# Shaping a nanobody against TonB

The target is the energy transducer TonB from Bacteroidota: MGLEAFYKYIGANYKIPEEVTKNKLKGRVFASFIVEKDGSLSNIKILRDMGYGTGEEAVRVLKESPKWKPGKINGKPVRTMYSLPISIKSE

The starting nanobody, numbered sequentially like the target rather than by an antibody scheme: QVQLVETGGGLVQAGGSLRLSCAASGRTSNIDTMAWFRQAPGTEREFVALIDYDGSPNYADSVKGRFVISRDNDKNMAYLQMNSLKSEDTAIYYCGAWVRLGKYNRKFYAYDRYWGQGTQVTVSS

This is the structural model for those sequences.
Amino acid sequence: MGLEAFYKYIGANYKIPEEVTKNKLKGRVFASFIVEKDGSLSNIKILRDMGYGTGEEAVRVLKESPKWKPGKINGKPVRTMYSLPISIKSE
Amino acid sequence: QVQLVETGGGLVQAGGSLRLSCAASGRTSNIDTMAWFRQAPGTEREFVALIDYDGSPNYADSVKGRFVISRDNDKNMAYLQMNSLKSEDTAIYYCGAWVRLGKYNRKFYAYDRYWGQGTQVTVSS
Repeated sequence: MGLEAFYKYIGANYKIPEEVTKNKLKGRVFASFIVEKDGSLSNIKILRDMGYGTGEEAVRVLKESPKWKPGKINGKPVRTMYSLPISIKSE
Repeated sequence: QVQLVETGGGLVQAGGSLRLSCAASGRTSNIDTMAWFRQAPGTEREFVALIDYDGSPNYADSVKGRFVISRDNDKNMAYLQMNSLKSEDTAIYYCGAWVRLGKYNRKFYAYDRYWGQGTQVTVSS
């Protein structure tokens, strides 16, 4: 999966905690992780969250995500670090 | 398109200080988060610090208390003040920026990500 597919996956699978929705909170969860050569994810870290379980939900969604397209140098797969926000709108 | 240019790297003695700058140019109106990551030879790029558009920062544990991130939204600049430098801080430091695209759906935004070319920081003991 690539970056565009990731945001589609998030839209379908990330469950915004009820406290965030009820109070119309806005914020972002910022995650980093390694895409391994086989497309699996490792070293998932939450660099910022909003509390209320928002970071934990990002970990769940990332652990359950389909395999990612590995990064490549000269056509060969390499381990690549990704850092991505999940911005929650309460509108 | 956004281009990021880092400056301020160099050679410094352990215990010293450096200040890195990151200038964003191009289509900068929707830059949201800016961040610093670093990479030493033989390692994966690692998180150092991030700062949201509202100025709220976050830091890796290894730099907390020593590094300070800030930004100037009018100039599209981010800064990293690095104090009490240690030899393990030696790395190429990369500026990152996340540009908010339109709504992906009613709950979430999508982002484009940009990196600078990096600036070398070398801390001698």

All structures here are computed rather than measured, so every effect on binding is a prediction.

## 1. S56I and Y104F

Binder Ser56 hydrogen-bonds through its backbone to target Arg48. Binder Tyr104 rests on target Tyr7 and Lys8 and bonds to the Lys8 backbone. If the starting design, our first parent, acquires S56I and Y104F, which way does binding move?

Result: Probably nowhere; the prediction is flat and the parent stays. Ile56 adds packing against Arg48, while Phe104 keeps the ring's contacts without the hydrogen bond. That bond may be dispensable, or the changes may offset each other.

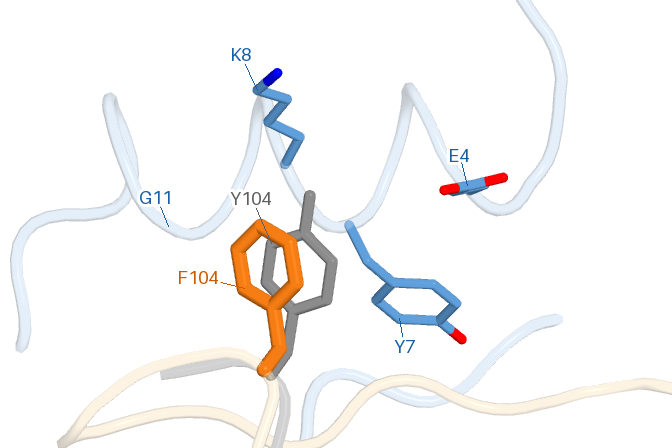
Y104F beside target Tyr7 and Lys8, with the old side chain gray, the new one orange and target residues blue. The close-ups each come from a single predicted structure, whose polar contacts are dashed; the text follows the consensus of the predictions, so the two can differ.

## 2. D32S, A110K and Y111H

Binder Asp32 forms a salt bridge with target Arg28. Binder Ala110 and Tyr111 both touch target Tyr7, and Tyr111 also covers target Pro85 and hydrogen-bonds to Ser87. Does the D32S, A110K, Y111H design gain or lose affinity?

Result: Neither is predicted, and the parent stays. Ser32 only grazes Arg28, Lys110 still meets Tyr7, and His111 retains Pro85 and the Ser87 bond. The Asp32 salt bridge seems expendable in this combination.

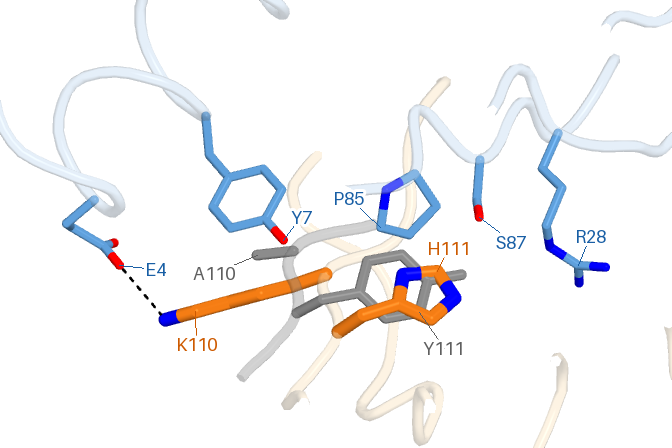
Y111H and A110K near target Tyr7, Pro85 and Ser87.

## 3. K107H, Y111S and R113V

Binder Lys107 touches target Ile16 and pairs backbones with Lys89. Binder Tyr111 spans target Tyr7, Pro85 and Ser87, while binder Arg113 skims target Met81 to Ser83. Do K107H, Y111S and R113V improve the fit?

Result: No, predicted binding is about the same, and the parent stays. His107 adds a hydrogen bond to the Lys89 backbone. Ser111 loses Ser87 but still reaches Tyr7 and Pro85, and Val113 makes no lasting contact. Gains and losses may cancel.

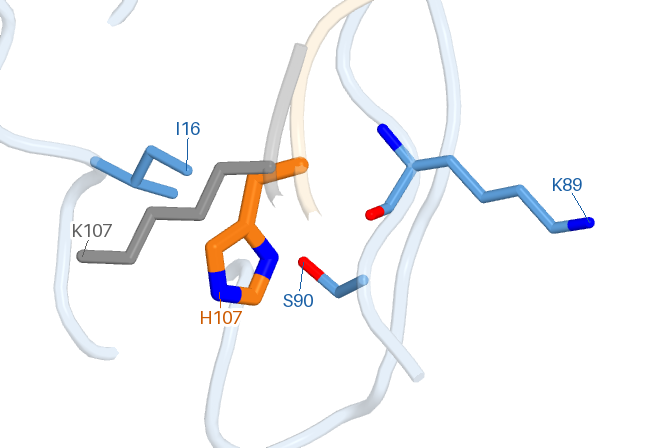
K107H beside target Ile16, Lys89 and Ser90.

## 4. S56D, P57Q and Y111G

The backbones of binder Ser56 and Pro57 bond to target Arg48, and binder Tyr111 lies across target Tyr7, Pro85 and Ser87. Up, down or flat: binding after S56D, P57Q and Y111G?

Result: Far down in the prediction, so the changes are dropped. The nanobody cannot be placed reliably, leaving its new contacts unknown. Removing a proline and introducing a glycine could loosen both loops, besides costing the ring's packing.

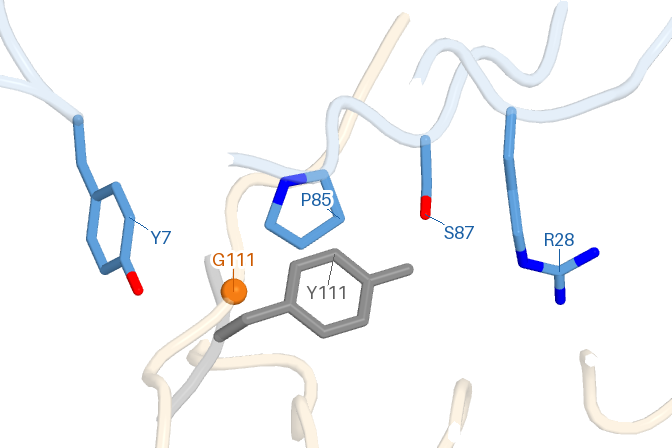
Y111G near target Tyr7, Pro85 and Ser87.

## 5. D52F, R106V and Y109W

Binder Asp52 forms salt bridges with target Arg28 and Arg48. Binder Arg106 brushes target Lys89, and binder Tyr109 lies along target Ser87 and Lys89. How would you characterise binding with D52F, R106V and Y109W?

Result: Predicted binding is impaired, and the parent stays. No dependable pose emerges. Phenylalanine cannot balance the arginines' charge, which makes D52F a plausible cause, though it is not tested alone.

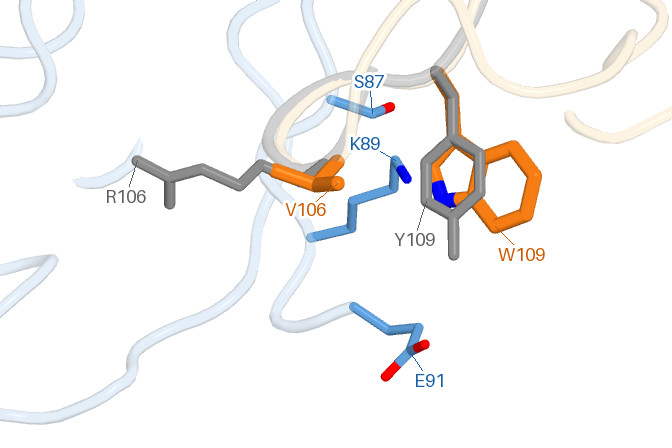
Y109W and R106V near target Ser87, Lys89 and Glu91.

## 6. S56R and Y111K

Binder Ser56 bonds to target Arg48, and binder Tyr111 covers target Tyr7, Pro85 and Ser87. Suppose the parent acquires S56R and Y111K: where does binding go?

Result: Steeply downward, the prediction says, and neither change is kept. The pose is uncertain, but both changes bring positive charge toward a surface bearing target Arg28 and Arg48, so repulsion may contribute.

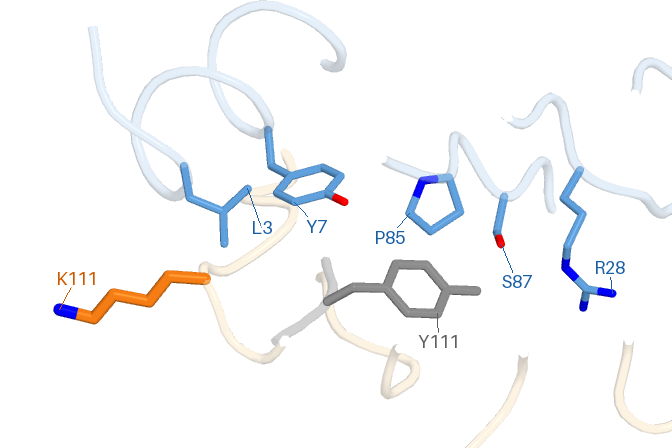
Y111K laid onto the parent's pose, near target Tyr7, Arg28, Pro85 and Ser87.

## 7. S56D and F108W

Binder Phe108 sits in a largely hydrophobic pocket of target Ile10, Gly11, Tyr14, Ile16 and Ile86. Binder Ser56 meets target Arg48 through its backbone. Is affinity gained or lost with S56D and F108W?

Result: Predicted affinity falls, and the parent stays. Asp56 gains a salt bridge with Arg48, and Trp108 additionally reaches target Ser87 and Ile88. However, binder Leu50 and Asn58 lose their hold on target Leu47. The larger ring may shift the nanobody, so added contacts need not mean a better fit.

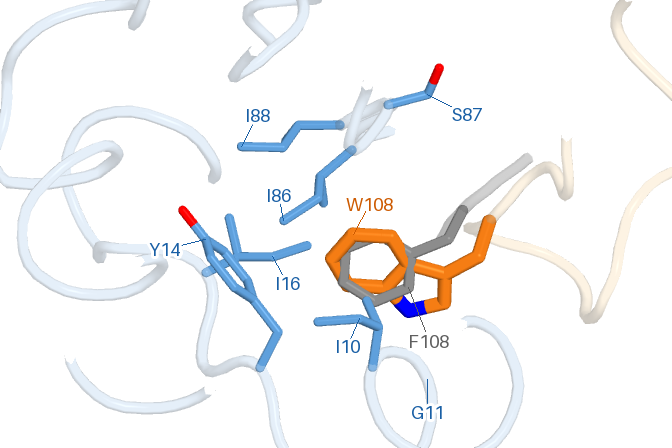
F108W among target Ile10, Tyr14, Ile16, Ile86 and Ile88.

## 8. Y109D and Y111F

Binder Tyr109 pairs backbones with target Ser87 and leans on Lys89, while binder Tyr111 also hydrogen-bonds to Ser87. Do Y109D and Y111F improve complementarity?

Result: No, computed binding is essentially unchanged, and the parent stays. Asp109 gains a salt bridge with Lys89 and another bond to Ser87. Phe111 packs as before but loses its hydrogen bond, which, with packing lost elsewhere, may offset the gain.

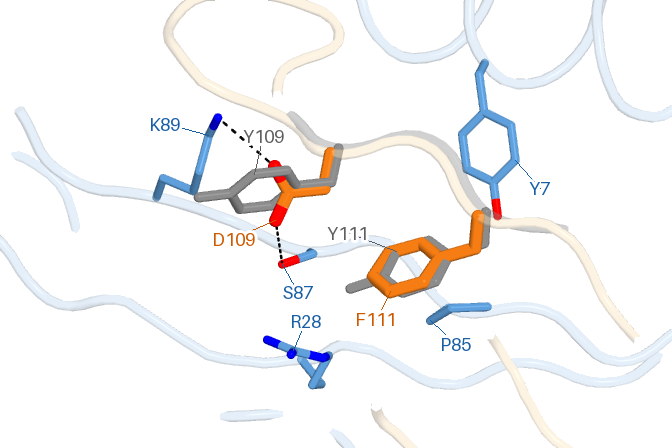
Y111F and Y109D near target Tyr7, Pro85, Ser87 and Lys89.

## 9. N58Y and F108W

Binder Asn58 bonds to the backbone of target Leu47, and binder Phe108 fills the pocket around target Tyr14 and Ile86. Is binding up, down or flat after N58Y and F108W?

Result: Down, as modelled, so the parent stays. No trustworthy pose is available to explain it. Both side chains grow, and the change shared with design 7 casts suspicion on Trp108.

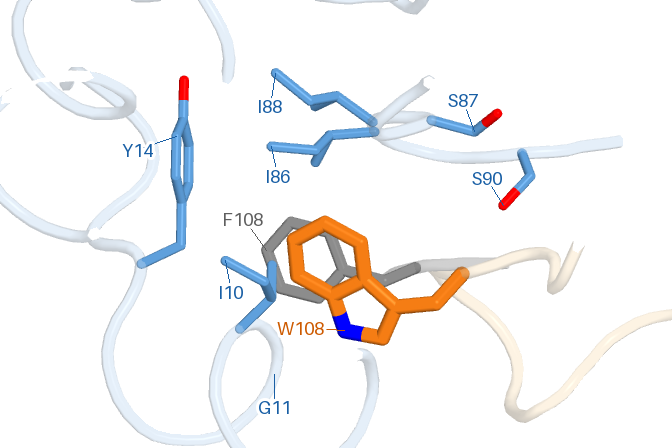
F108W beside target Ile10, Tyr14, Ile86 and Ile88.

## 10. Y104V, K107H and A110S

Binder Tyr104 and Ala110 both touch target Tyr7, with Tyr104 also holding target Lys8. Binder Lys107 meets target Ile16 and the Lys89 backbone. How would you describe the effect of Y104V, K107H and A110S?

Result: Predicted binding improves, and this design becomes the parent. Val104 and Ser110 keep Tyr7, His107 adds a bond to the Lys89 backbone, and binder Asn105 now bonds to the backbone of target Gly11. These bonds may seat the CDR3 loop better, though K107H brings no net gain in design 3.

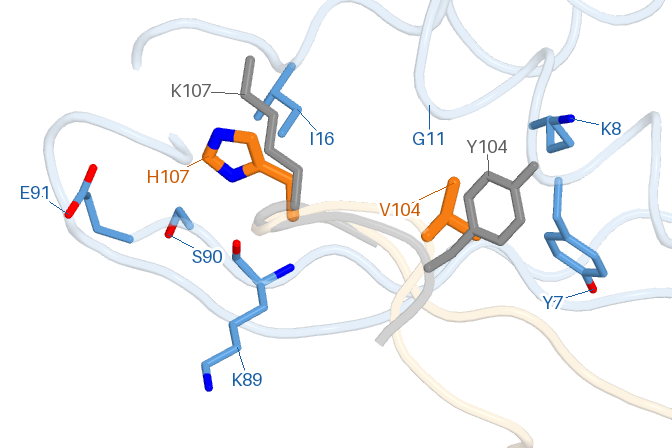
K107H and Y104V near target Tyr7, Lys8, Ile16 and Lys89.

## 11. N58V and R113F

In the new parent, binder Asn58 touches and hydrogen-bonds to target Arg48, and binder Arg113 rests on target Tyr82. Which direction would binding move with N58V and R113F?

Result: Most likely nowhere; the prediction is level and the parent stays. Val58 trades the hydrogen bond for packing against target Leu47 as well as Arg48, and Phe113 merely grazes target Leu3. Neither original side chain appears essential.

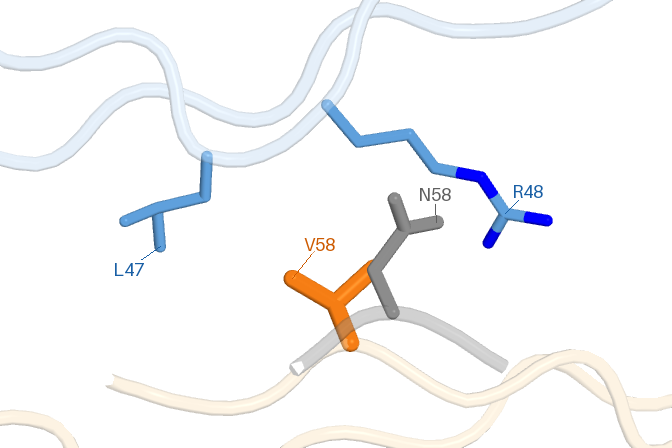
N58V beside target Leu47 and Arg48.

## 12. L50T, S110G and Y111K

Binder Leu50 presses against target Phe30. Binder Ser110 and Tyr111 share target Tyr7, with the ring extending to Pro85 and Ser87. Does the L50T, S110G, Y111K design lose or gain affinity?

Result: It is predicted to lose a great deal, and is set aside. Its placement is unreliable. Reduced hydrophobic cover, a looser loop and the lysine seen in design 6 could all contribute.

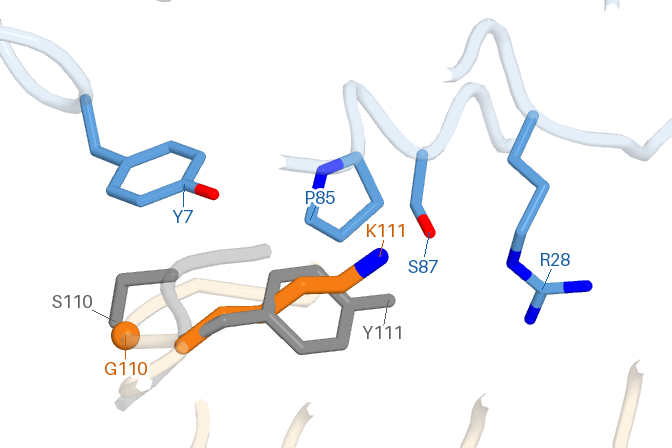
Y111K and S110G laid onto the parent's pose, near target Tyr7, Arg28, Pro85 and Ser87.

## 13. D52K and R106Y

Binder Asp52 pairs with target Arg28 and Arg48, whereas binder Arg106 hardly reaches target Lys89 and Glu91. Do D52K and R106Y make the surfaces more complementary?

Result: No, predicted binding worsens sharply, and the parent stays. There is no clear pose to inspect, but reversing the charge beside the arginines is the likeliest cause. Design 5 also removes this aspartate and suffers.

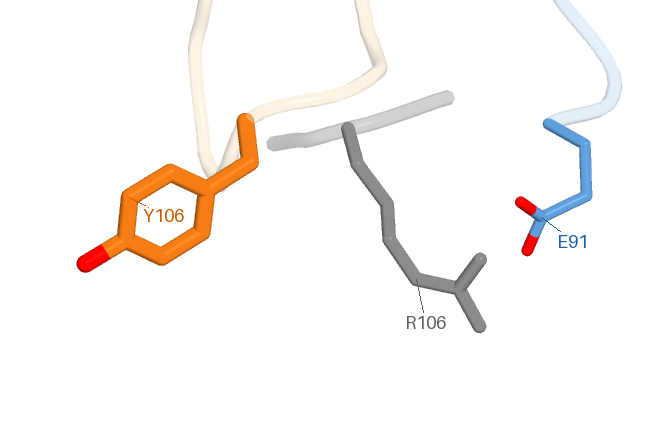
R106Y laid onto the parent's pose, beside target Glu91.

## 14. N105T and F108W

Binder Asn105 bonds to the backbone of target Gly11, which also lines the pocket holding binder Phe108. After N105T and F108W, is binding up, down or flat?

Result: Far down in the computation, with no settled pose, so both changes are dropped. Every design carrying Trp108 has fared worse, suggesting a pocket sized for phenylalanine. Losing the Asn105 bond may add to the cost.

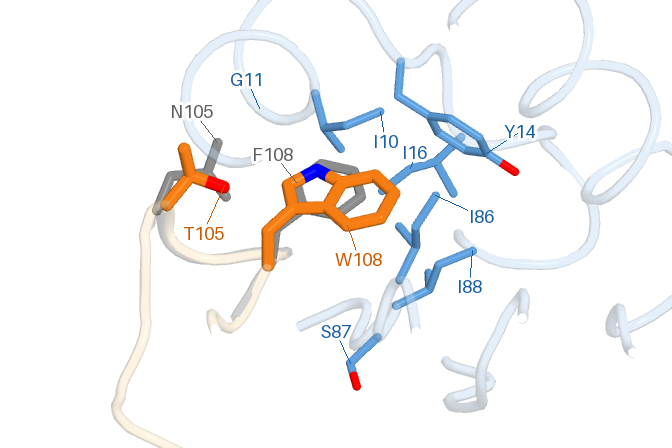
F108W and N105T near target Gly11, Tyr14, Ile16 and Ile86.

## 15. L50G and N105L

Binder Leu50 covers target Phe30, and binder Asn105 hydrogen-bonds to target Gly11. What is the binding outcome of L50G and N105L?

Result: Predicted binding is severely impaired, and the parent stays. The complex is too uncertain to read. Glycine offers Phe30 no side chain, and leucine's side chain cannot hydrogen-bond, so either loss could matter.

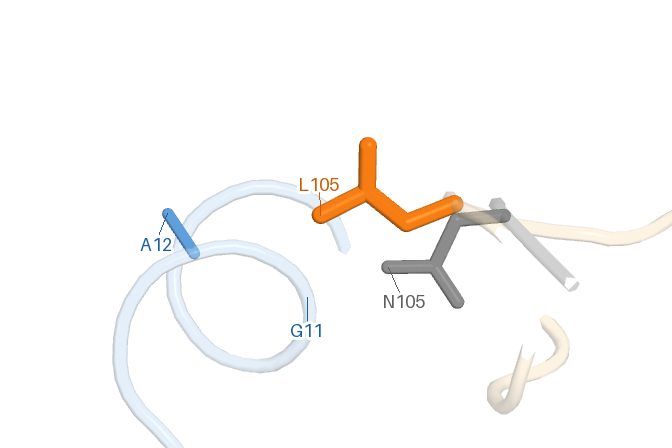
N105L beside target Gly11 and Ala12.

## 16. N58A and Y109D

Binder Asn58 bonds to target Arg48, while binder Tyr109 now only skims target Tyr7, Ser87 and Lys89. If the parent takes on N58A and Y109D, which way does binding move?

Result: Upward, by prediction, and this design becomes the parent. Ala58 still touches Arg48. Asp109 forms a salt bridge with Lys89 and bonds through its backbone to Ser87. Exchanging a loosely held ring for a charge pair plausibly helps, although Y109D is part of a flat result in design 8 and N58A may share the credit.

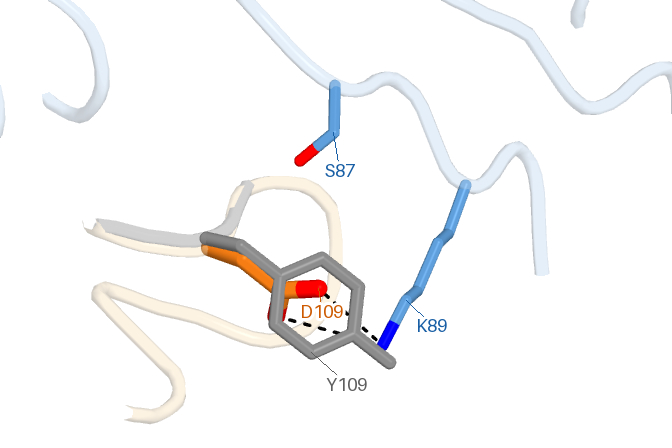
Y109D beside target Ser87 and Lys89.

## 17. P57T and R100I

The backbone of binder Pro57 bonds to target Arg48, and binder Arg100 has no persistent target contact. Do P57T and R100I bring a gain or a loss of affinity?

Result: A predicted gain, making this design the parent. Thr57 only brushes Arg48, binder Ser56 now bonds to Arg48 through its side chain, and binder Tyr111 loses its bond to target Ser87. These contacts do not explain the improvement.

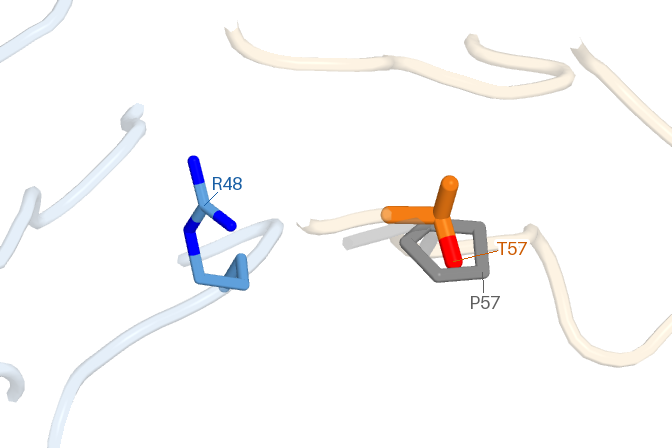
P57T beside target Arg48.

## 18. H107Y, S110A and Y111S

Binder His107 touches target Ile16 and Ser90 and bonds to the Lys89 backbone. Binder Ser110 meets target Tyr7, and binder Tyr111 spans target Tyr7, Pro85 and Ser87. Do H107Y, S110A and Y111S improve the interface?

Result: No, predicted binding is far worse, and the parent stays. Tyr107 keeps the backbone pairing but loses the side-chain bond and Ser90. Ala110 keeps Tyr7, while Ser111 retains only Pro85. Since design 3 tolerates Ser111 alongside His107, weakening both positions together may be the problem.

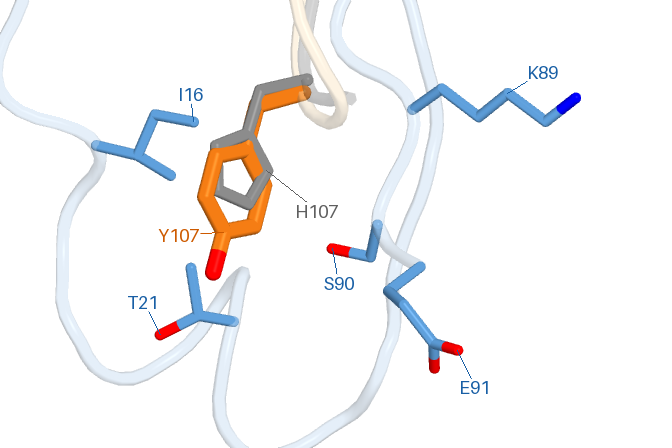
H107Y near target Ile16, Lys89 and Ser90.

## What the predictions favor

The best design is design 17, carrying P57T, N58A, R100I, Y104V, K107H, Y109D and A110S. Its predicted binding is far better than that of the start, with moderate confidence in the modelled interface.

Its sequence is: QVQLVETGGGLVQAGGSLRLSCAASGRTSNIDTMAWFRQAPGTEREFVALIDYDGSTAYADSVKGRFVISRDNDKNMAYLQMNSLKSEDTAIYYCGAWVILGKVNRHFDSYDRYWGQGTQVTVSS

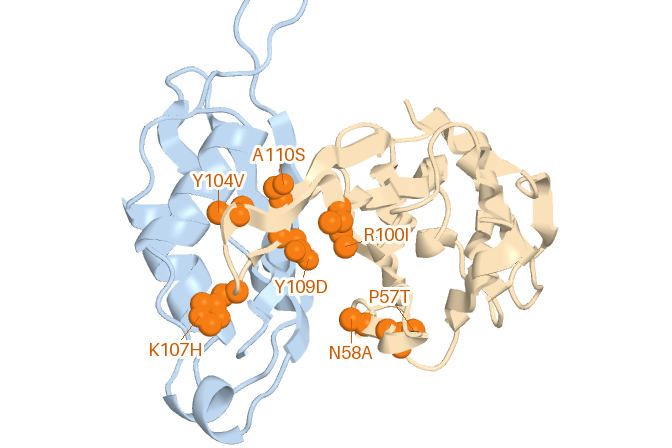
The whole final complex, with the target pale blue, the binder pale orange and side chains that differ from the start as orange spheres.

In CDR3, the predictions favor Phe108 in the hydrophobic pocket around target Ile10, Tyr14, Ile16 and Ile86. Around it they favor polar side chains with defined partners: binder Asn105 and His107 for the backbones of target Gly11 and Lys89, and binder Asp109 for the Lys89 charge. A ring at binder position 111 is the safest cover for target Pro85, while smaller residues at 104 and 110 suffice against target Tyr7.

In CDR2, they favor an acidic Asp52 facing target Arg28 and Arg48, and a hydrophobic Leu50 on target Phe30. Alanine is enough at binder position 58. Binder Trp98, Phe37 and Phe47 supply aromatic packing on the target's strands, though no design tests them.

The predictions disfavor designs with tryptophan at binder position 108, lysine or glycine at 111, a smaller residue at 50, or the loss of Asp52. Each of these changes comes with others, so the repeated patterns deserve more weight than any single design.